The target is a PAS domain-containing protein from Deferribacterales.

Target sequence: MEKRVLEEFLEEAPDIILTVDRHGVIIYWNKSAEEIFGFTKKEAEGGSLDIIIPEKLQQRHWEGFNKVMETGKSKYSKRDMLSVPAMTKSGEKIFIEFTITMVKGSSGDIEYCFAVIREKSKK

Starting minibinder sequence: SEDELIKLLVELIRKVMKMPPDEMYEAVKEFAEKNKEKFEGNPIALALLQVILQIFARRYEDYRARQQ

Structure prediction before any mutation:
Amino acid sequence: MEKRVLEEFLEEAPDIILTVDRHGVIIYWNKSAEEIFGFTKKEAEGGSLDIIIPEKLQQRHWEGFNKVMETGKSKYSKRDMLSVPAMTKSGEKIFIEFTITMVKGSSGDIEYCFAVIREKSKK
Amino acid sequence: SEDELIKLLVELIRKVMKMPPDEMYEAVKEFAEKNKEKFEGNPIALALLQVILQIFARRYEDYRARQQ
Repeated sequence: MEKRVLEEFLEEAPDIILTVDRHGVIIYWNKSAEEIFGFTKKEAEGGSLDIIIPEKLQQRHWEGFNKVMETGKSKYSKRDMLSVPAMTKSGEKIFIEFTITMVKGSSGDIEYCFAVIREKSKK
Repeated sequence: SEDELIKLLVELIRKVMKMPPDEMYEAVKEFAEKNKEKFEGNPIALALLQVILQIFARRYEDYRARQQ
């Protein structure tokens, strides 16, 4: 009961909320992620985060991601607002701001990363 | 327990969503400060609390921007 209420809050939040595992596989993709990025939950979950990363930036993204998973340290702190380009399903480039929160398992390894994302104003 | 922490988060969300928009973030911050130690022992619950904090912090920033 209570877990359903929390799940619905995240699902219906106006903020984009997504979760990836330590390999960058999308585990959770809320309704706002569908609306802004254009990929349905079914299209996104179980796949790579590549679908929203501009092709020329994918190698750099994964190099940074893998280093974080290997060292347990992020150049992106939990409170840093990161501004980067992203791609929608239609091919539109948008700019997003996001914060991340990492969840470590009992071994101390990062198991999941939560991202709270919103589209940056074009100003 | 995790179930108890989830109940606290749900109660927080229900209470805060009924508040005026300019009071929501402060209420979430107060809850987090008062209950932080309870959540430190559960990585999932702590992460959910932090996600909730981020959601309301950004809504408050948007609210303040519109006041300008």

All structures and binding changes here are computed predictions, not laboratory measurements.

## Variant 1

Problem: Is the binder variant L48F/Q54S predicted to strengthen or weaken binding to the target?

Solution: Neither; predicted binding stays about the same, and the starting design remains the current lead. In the binder's third helix, the larger F48 trades target F114 for L6 and L10. The shorter S54 keeps a hydrogen bond to target T99 but loses the one to T101. Gains and losses may cancel.

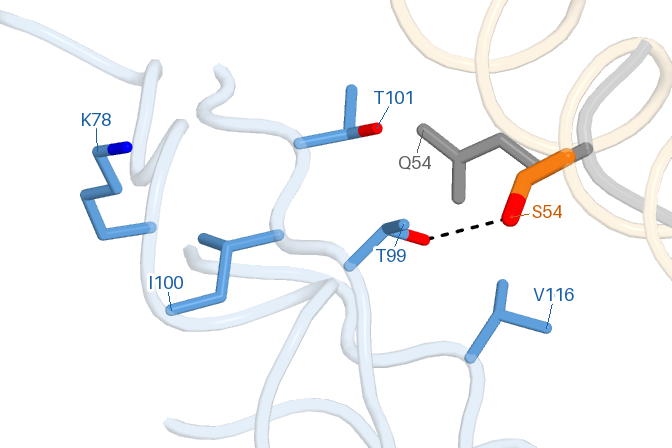
Q54S near target T99, T101 and V116, with the old side chain gray, the new one orange and target residues blue. Dashes in these pictures mark polar contacts in a single prediction; a bond that most other predictions lack is treated as absent in the text.

## Variant 2

Problem: After V10G/Q54R, does the binder bind more or less avidly?

Solution: Far more avidly, the prediction suggests, making this the current lead. In the first helix, V10 rested against target E2 and V5, which G10 only grazes. Binder R54 lies against target T99 without glutamine's hydrogen bonds. Binder L9 and I52 now reach target L6, so removing valine may allow a closer fit, though neither substitution is tested alone.

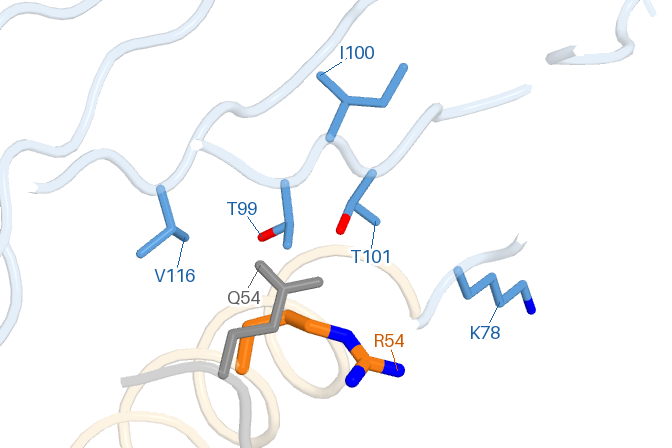
Q54R beside target T99, T101 and V116.

## Variant 3

Problem: Would R14M/L48M hurt the binder's grip on the target?

Solution: Yes, it is predicted to weaken binding, so the current lead stays. Binder position 14, in the first helix, exchanges a salt bridge with target E2 for nonpolar contact with V5. Binder M48 meets target F114 as leucine did. The lost charge pair or methionine's greater flexibility could be responsible.

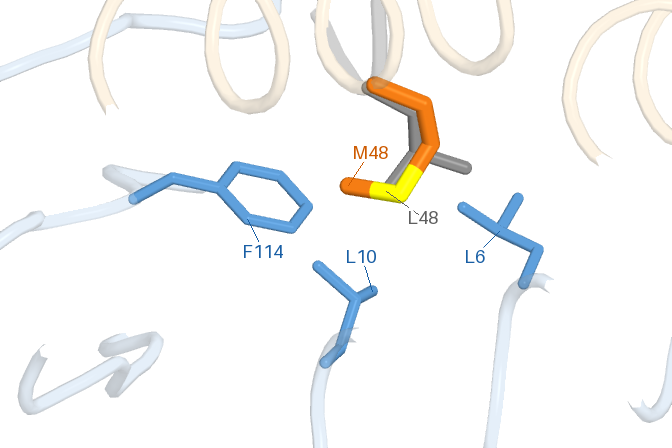
L48M with target L6, L10 and F114.

## Variant 4

Problem: Which tag fits I55Y/R58K: better, worse or tie?

Solution: Worse, by a large predicted margin. In the current lead's third helix, I55 nestles among target F9, D15 and I17, while R58 lies against target R118. The variant cannot be placed reliably on the target, so its contacts are unknown. Tyrosine may be too bulky here, but lysine could also contribute.

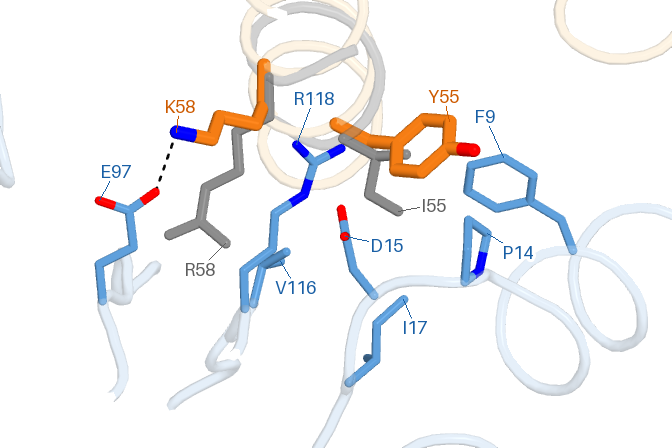
I55Y/R58K with target F9, D15, I17 and R118.

## Variant 5

Problem: Is binding preserved in the L48V/R59F variant?

Solution: No, predicted binding is reduced, and both substitutions are dropped. The shorter binder V48 touches target L6 instead of F114. Farther along the third helix, R59 leaned on target F9, whereas F59 finds no lasting partner. Either loss could matter; an added aromatic ring does not guarantee added packing.

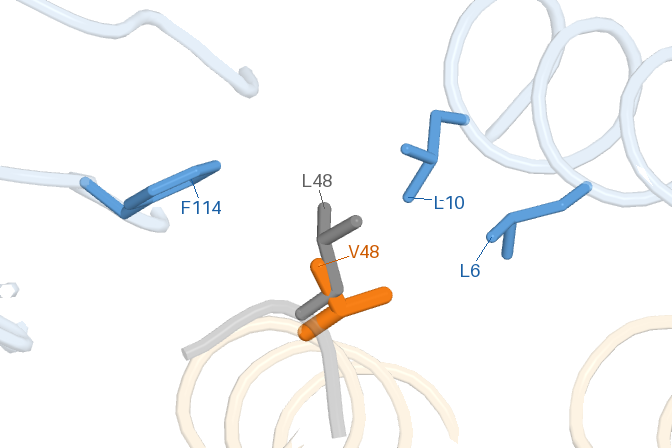
L48V near target L6, L10 and F114.

## Variant 6

Problem: Is E11D/V51L better than, worse than or the same as the current lead?

Solution: Worse, as modelled. Binder position 11, in the first helix, only brushes target E2 with either acid. Binder L51 retains valine's contacts with target F114 and V116 and adds L10, while new polar contacts appear elsewhere. These gains do not explain the decline.

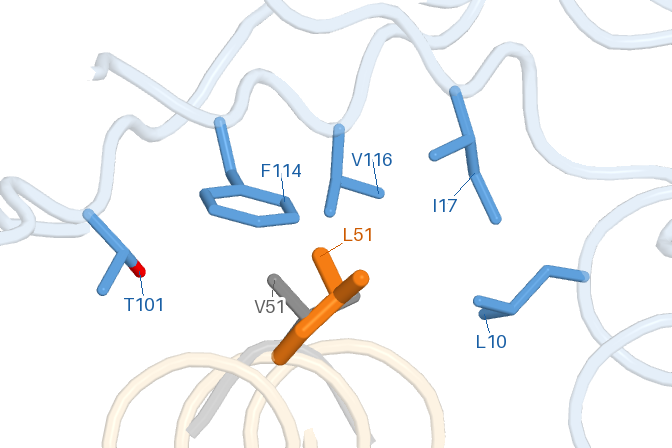
V51L among target L10, F114 and V116.

## Variant 7

Problem: Is R14K/A47G predicted to strengthen or weaken binding?

Solution: Neither; predicted binding is about level, and the current lead stays. Binder K14 gives up arginine's salt bridge with target E2 and merely skims V5. In the third helix, G47 loses alanine's contact with target F114 and hardly reaches T101 and V103. Neither lost contact appears essential.

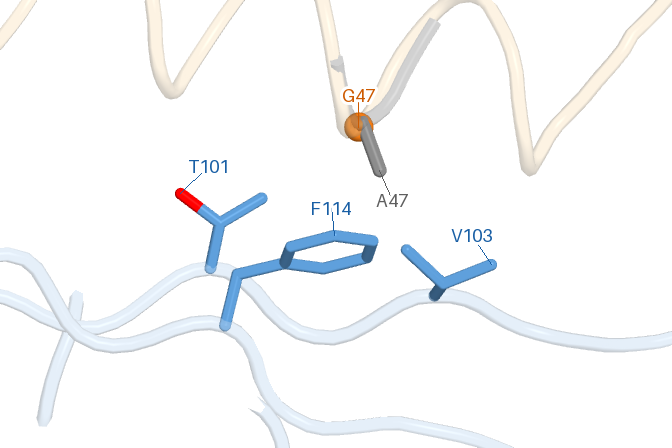
A47G beside target T101, V103 and F114.

## Variant 8

Problem: After D3E/K7D, does the binder hold the target more or less avidly?

Solution: Apparently neither; computed binding looks unchanged, and the pair is not kept. Near the start of the binder's first helix, E3 loses the salt bridge that aspartate made with target K3. Binder position 7 stays against target E2 despite its reversed charge.

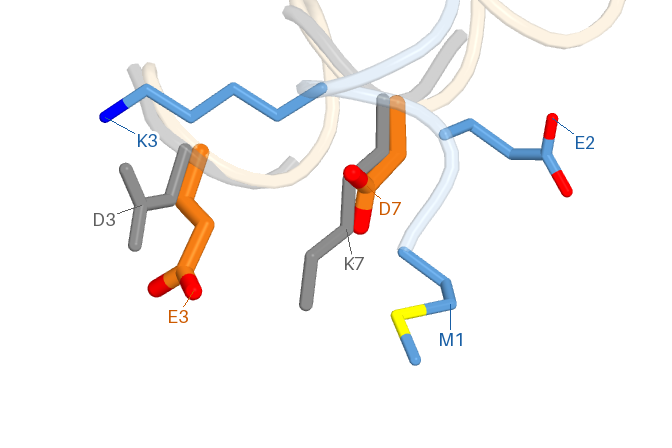
D3E/K7D with target M1, E2 and K3.

## Variant 9

Problem: Would K7D/P21V hurt the binder's grip?

Solution: No, it is predicted to improve it, and this becomes the current lead. Where binder K7 rested on target E2, D7 forms a salt bridge with target R4. Binder position 21, in the second helix, has no stable target contact before or after. The new charge pair may help, but K7D brought no gain alongside D3E, so its companion substitution seems to matter.

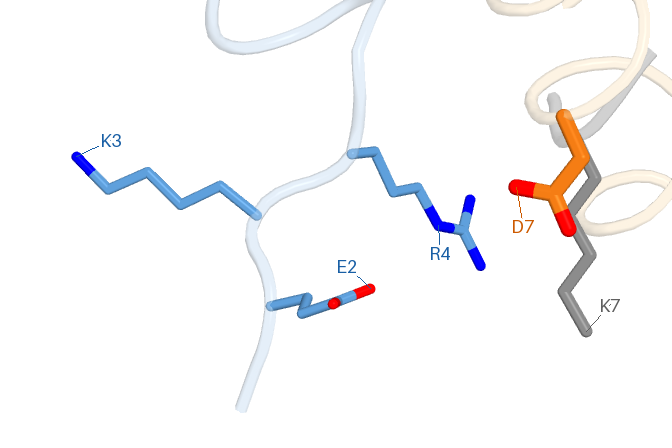
K7D near target E2, K3 and R4.

## Variant 10

Problem: How would you tag I13G/R14L: better, worse or tie?

Solution: Worse, with a large predicted loss. Binder I13, in the first helix, covers target V5, L6 and F9, while glycine scarcely reaches F9. Binder L14 settles against target V5 and F9, where arginine only grazed V5. Stripping isoleucine from this hydrophobic patch is a plausible cause, and glycine can also destabilize a helix, though R14L may share the blame.

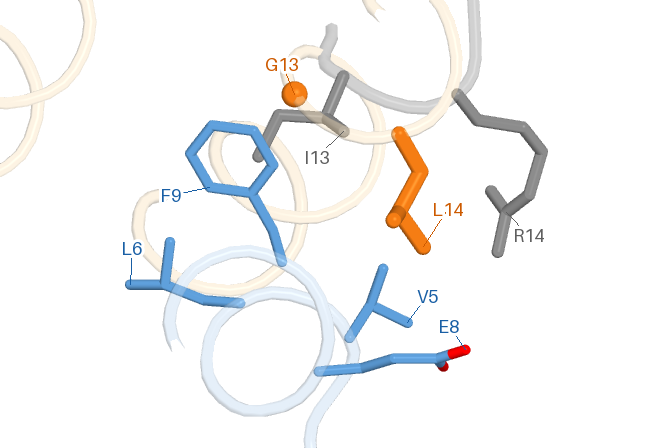
I13G/R14L with target V5, L6 and F9.

## Variant 11

Problem: Compared with the current lead, is R14K/R58N better, worse or the same?

Solution: Better in the prediction, and both substitutions are carried forward. Binder R58 paired with target E97 but sat near the positive R118. Neutral N58 still touches target R118 and hydrogen-bonds to D15, while binder E61 gains a salt bridge to R118. Binder K14 rests more fully on target V5. Relief of charge repulsion may contribute, although R58N is not isolated.

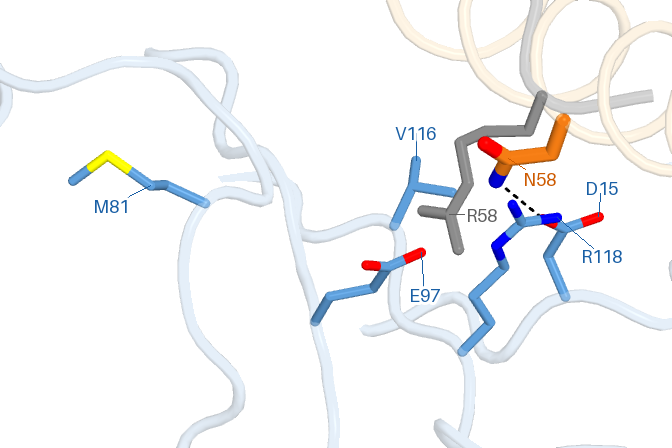
R58N among target D15, E97 and R118.

## Variant 12

Problem: Is I13M/R54E predicted to strengthen or weaken binding?

Solution: It is predicted to weaken it greatly. Binder M13 keeps target F9 but loses V5 and L6. Binder E54 gains a hydrogen bond to target T99 but forfeits the salt bridge that R54 makes with target D80 in the current lead. Poorer hydrophobic coverage, the charge reversal or both could account for the drop.

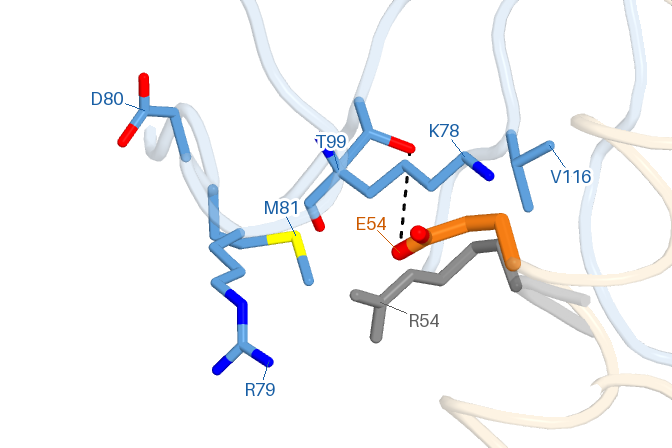
R54E near target R79, D80, T99 and V116.

## Variant 13

Problem: After R54Q/E61A, does the binder bind more or less avidly?

Solution: Apparently neither; modelled binding looks unchanged, so the current lead stays. Binder Q54 still lies against target T99 and V116, while A61 has no steady partner. Salt bridges to target D80 and R118 vanish, but so do like-charge encounters with target R79 and D80. Attraction and repulsion may have been roughly balanced.

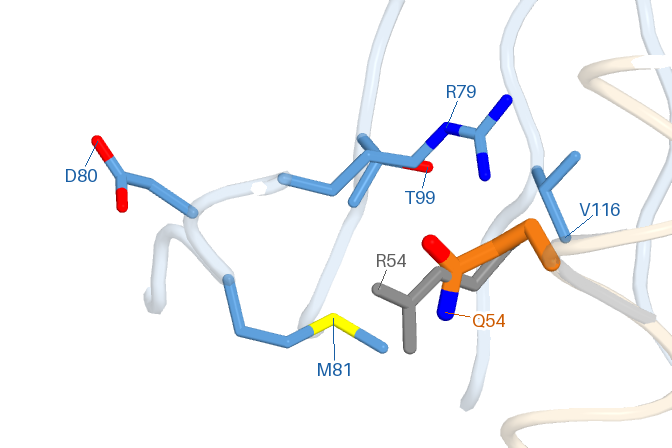
R54Q with target R79, D80, T99 and V116.

## Variant 14

Problem: Would R54N/F56Y hurt the binder's grip?

Solution: Yes, binding is expected to weaken. Binder N54 loses the salt bridge to target D80 and hydrogen-bonds to T99. In the same helix, Y56 meets target F9 as phenylalanine did. Elsewhere, binder D3 and I6 lose hold of target R4. The shorter reach at position 54 or the added hydroxyl at 56 may disturb the fit.

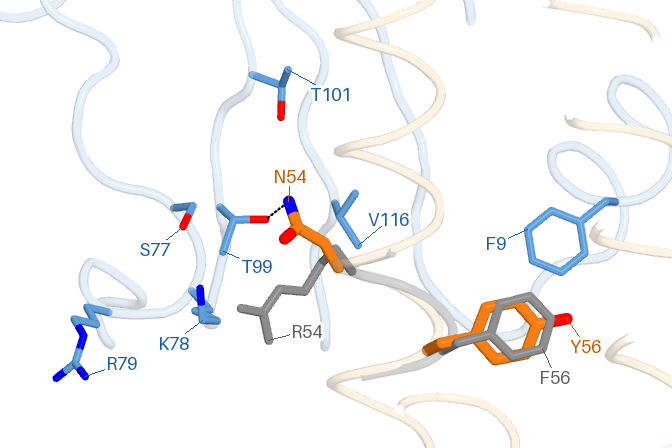
R54N/F56Y beside target F9, T99 and V116.

## Variant 15

Problem: Which tag belongs on I52M/N58Q: better, worse or tie?

Solution: Worse, and the predicted drop is large. In the third helix, M52 maintains isoleucine's contact with target L6. Binder Q58, one carbon longer than asparagine, stays against target R118 but loses the hydrogen bond to D15. Binder I55 also parts from target I17, and binder E61 loses its salt bridge. This suggests that length matters at position 58, though methionine may contribute.

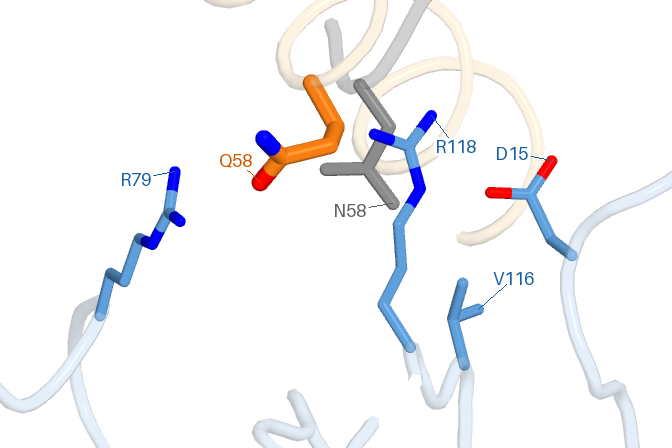
N58Q near target D15 and R118.

## Variant 16

Problem: Is R54Q/Y60L better than, worse than or the same as the current lead?

Solution: About the same, as computed, and it is not adopted. Binder Q54 again keeps target T99 and V116 while shedding both attraction to D80 and repulsion from R79. Binder position 60, in the third helix, makes no lasting target contact either way. Arginine at position 54 thus seems dispensable in this design.

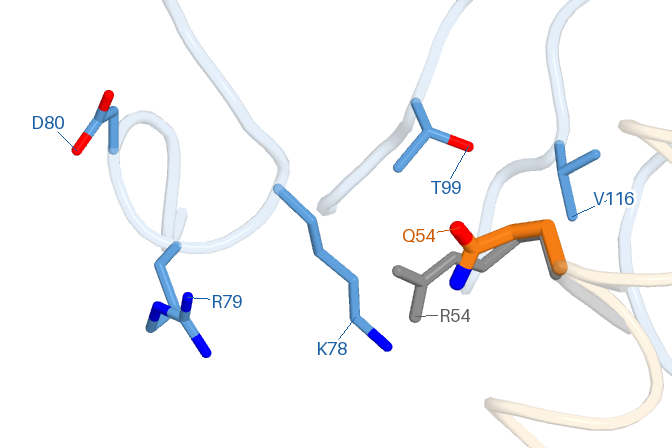
R54Q beside target R79, D80, T99 and V116.

## Variant 17

Problem: Is binding preserved in the I6F/L48V variant?

Solution: Yes, predicted binding is essentially preserved, leaving the current lead in place. In the first helix, F6 retains target L6 and swaps R4 for K3. Binder V48 keeps target L6 but loses F114. New hydrogen bonds from binder D7 to the backbone of target E2 and K3 may compensate.

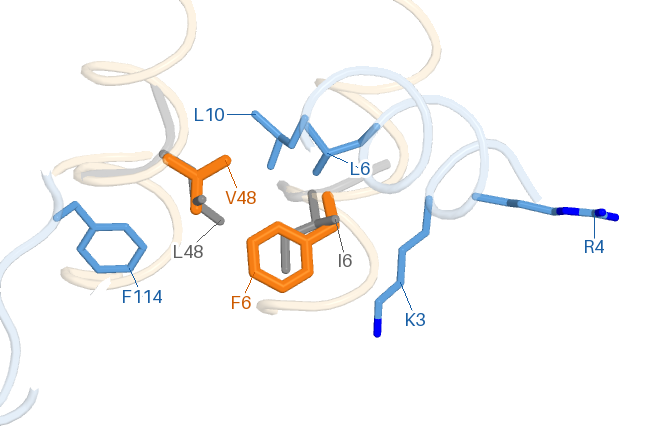
I6F/L48V with target K3, R4, L6 and F114.

## Variant 18

Problem: After I6D/P43W, does the binder bind more or less avidly?

Solution: Less avidly, according to the prediction. Binder I6 lay against target R4 and L6, whereas D6 only brushes target E2. At the start of the third helix, W43 rests on target K104, which proline hardly reached. That added contact may be too little to offset replacing a hydrophobic side chain with an acid.

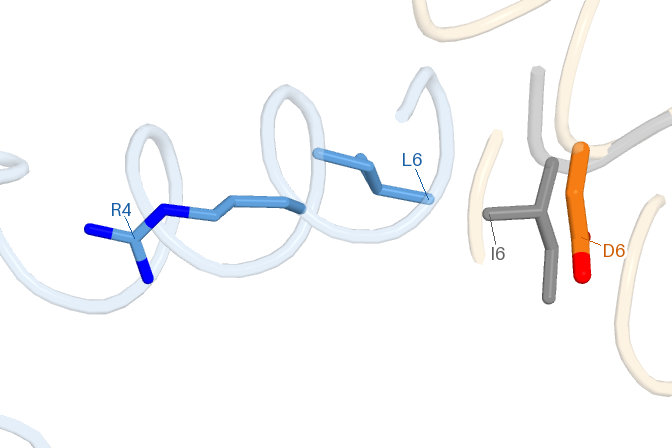
I6D near target R4 and L6.

## What the target wants

The best design overall is variant 11, which carries K7D/V10G/R14K/P21V/Q54R/R58N. It is predicted to bind far better than the starting design, with a confidently modelled interface.

Final sequence: SEDELIDLLGELIKKVMKMPVDEMYEAVKEFAEKNKEKFEGNPIALALLQVILRIFANRYEDYRARQQ

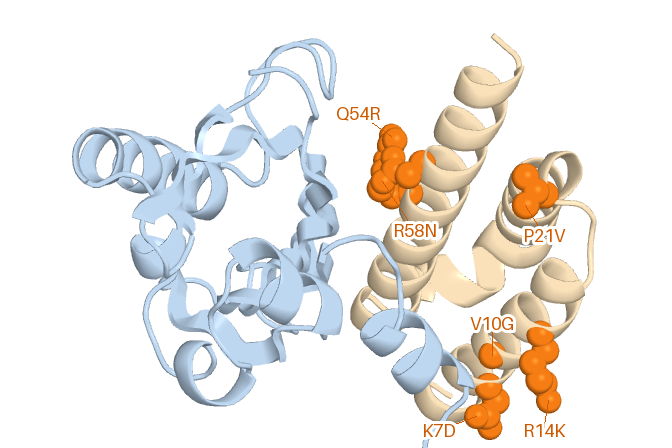
The whole final complex, with the target pale blue, the binder pale orange and side chains that differ from the start as orange spheres.

The predictions favor a hydrophobic face built from the binder's first and third helices. Binder I6, L9, I13, L48 and I52 gather around target L6, while binder I13, I55 and F56 cover target F9. Binder A47, L48 and V51 meet target F114. Branched nonpolar side chains appear well suited to positions 13, 51, 52 and 55. Glycine at position 10 accompanies the large gain, perhaps by making room.

Around this core, the predictions favor a short, neutral hydrogen-bonding side chain at binder position 58, beside target D15 and R118. Acidic binder residues complement the target's arginines, with D3 facing target R4 and E61 and D62 facing target R118, although E61 appears replaceable. Binder position 54 accepts arginine or glutamine against target T99 and V116.

The predictions disfavor variants with glycine or methionine at binder position 13, an acid at 6 or 54, larger residues at 51 or 55, or methionine at 52 together with glutamine at 58. Because every substitution comes paired with another, these are cautions and not rules for single positions. Preserving the fit of the hydrophobic core appears to matter more than simply adding contacts.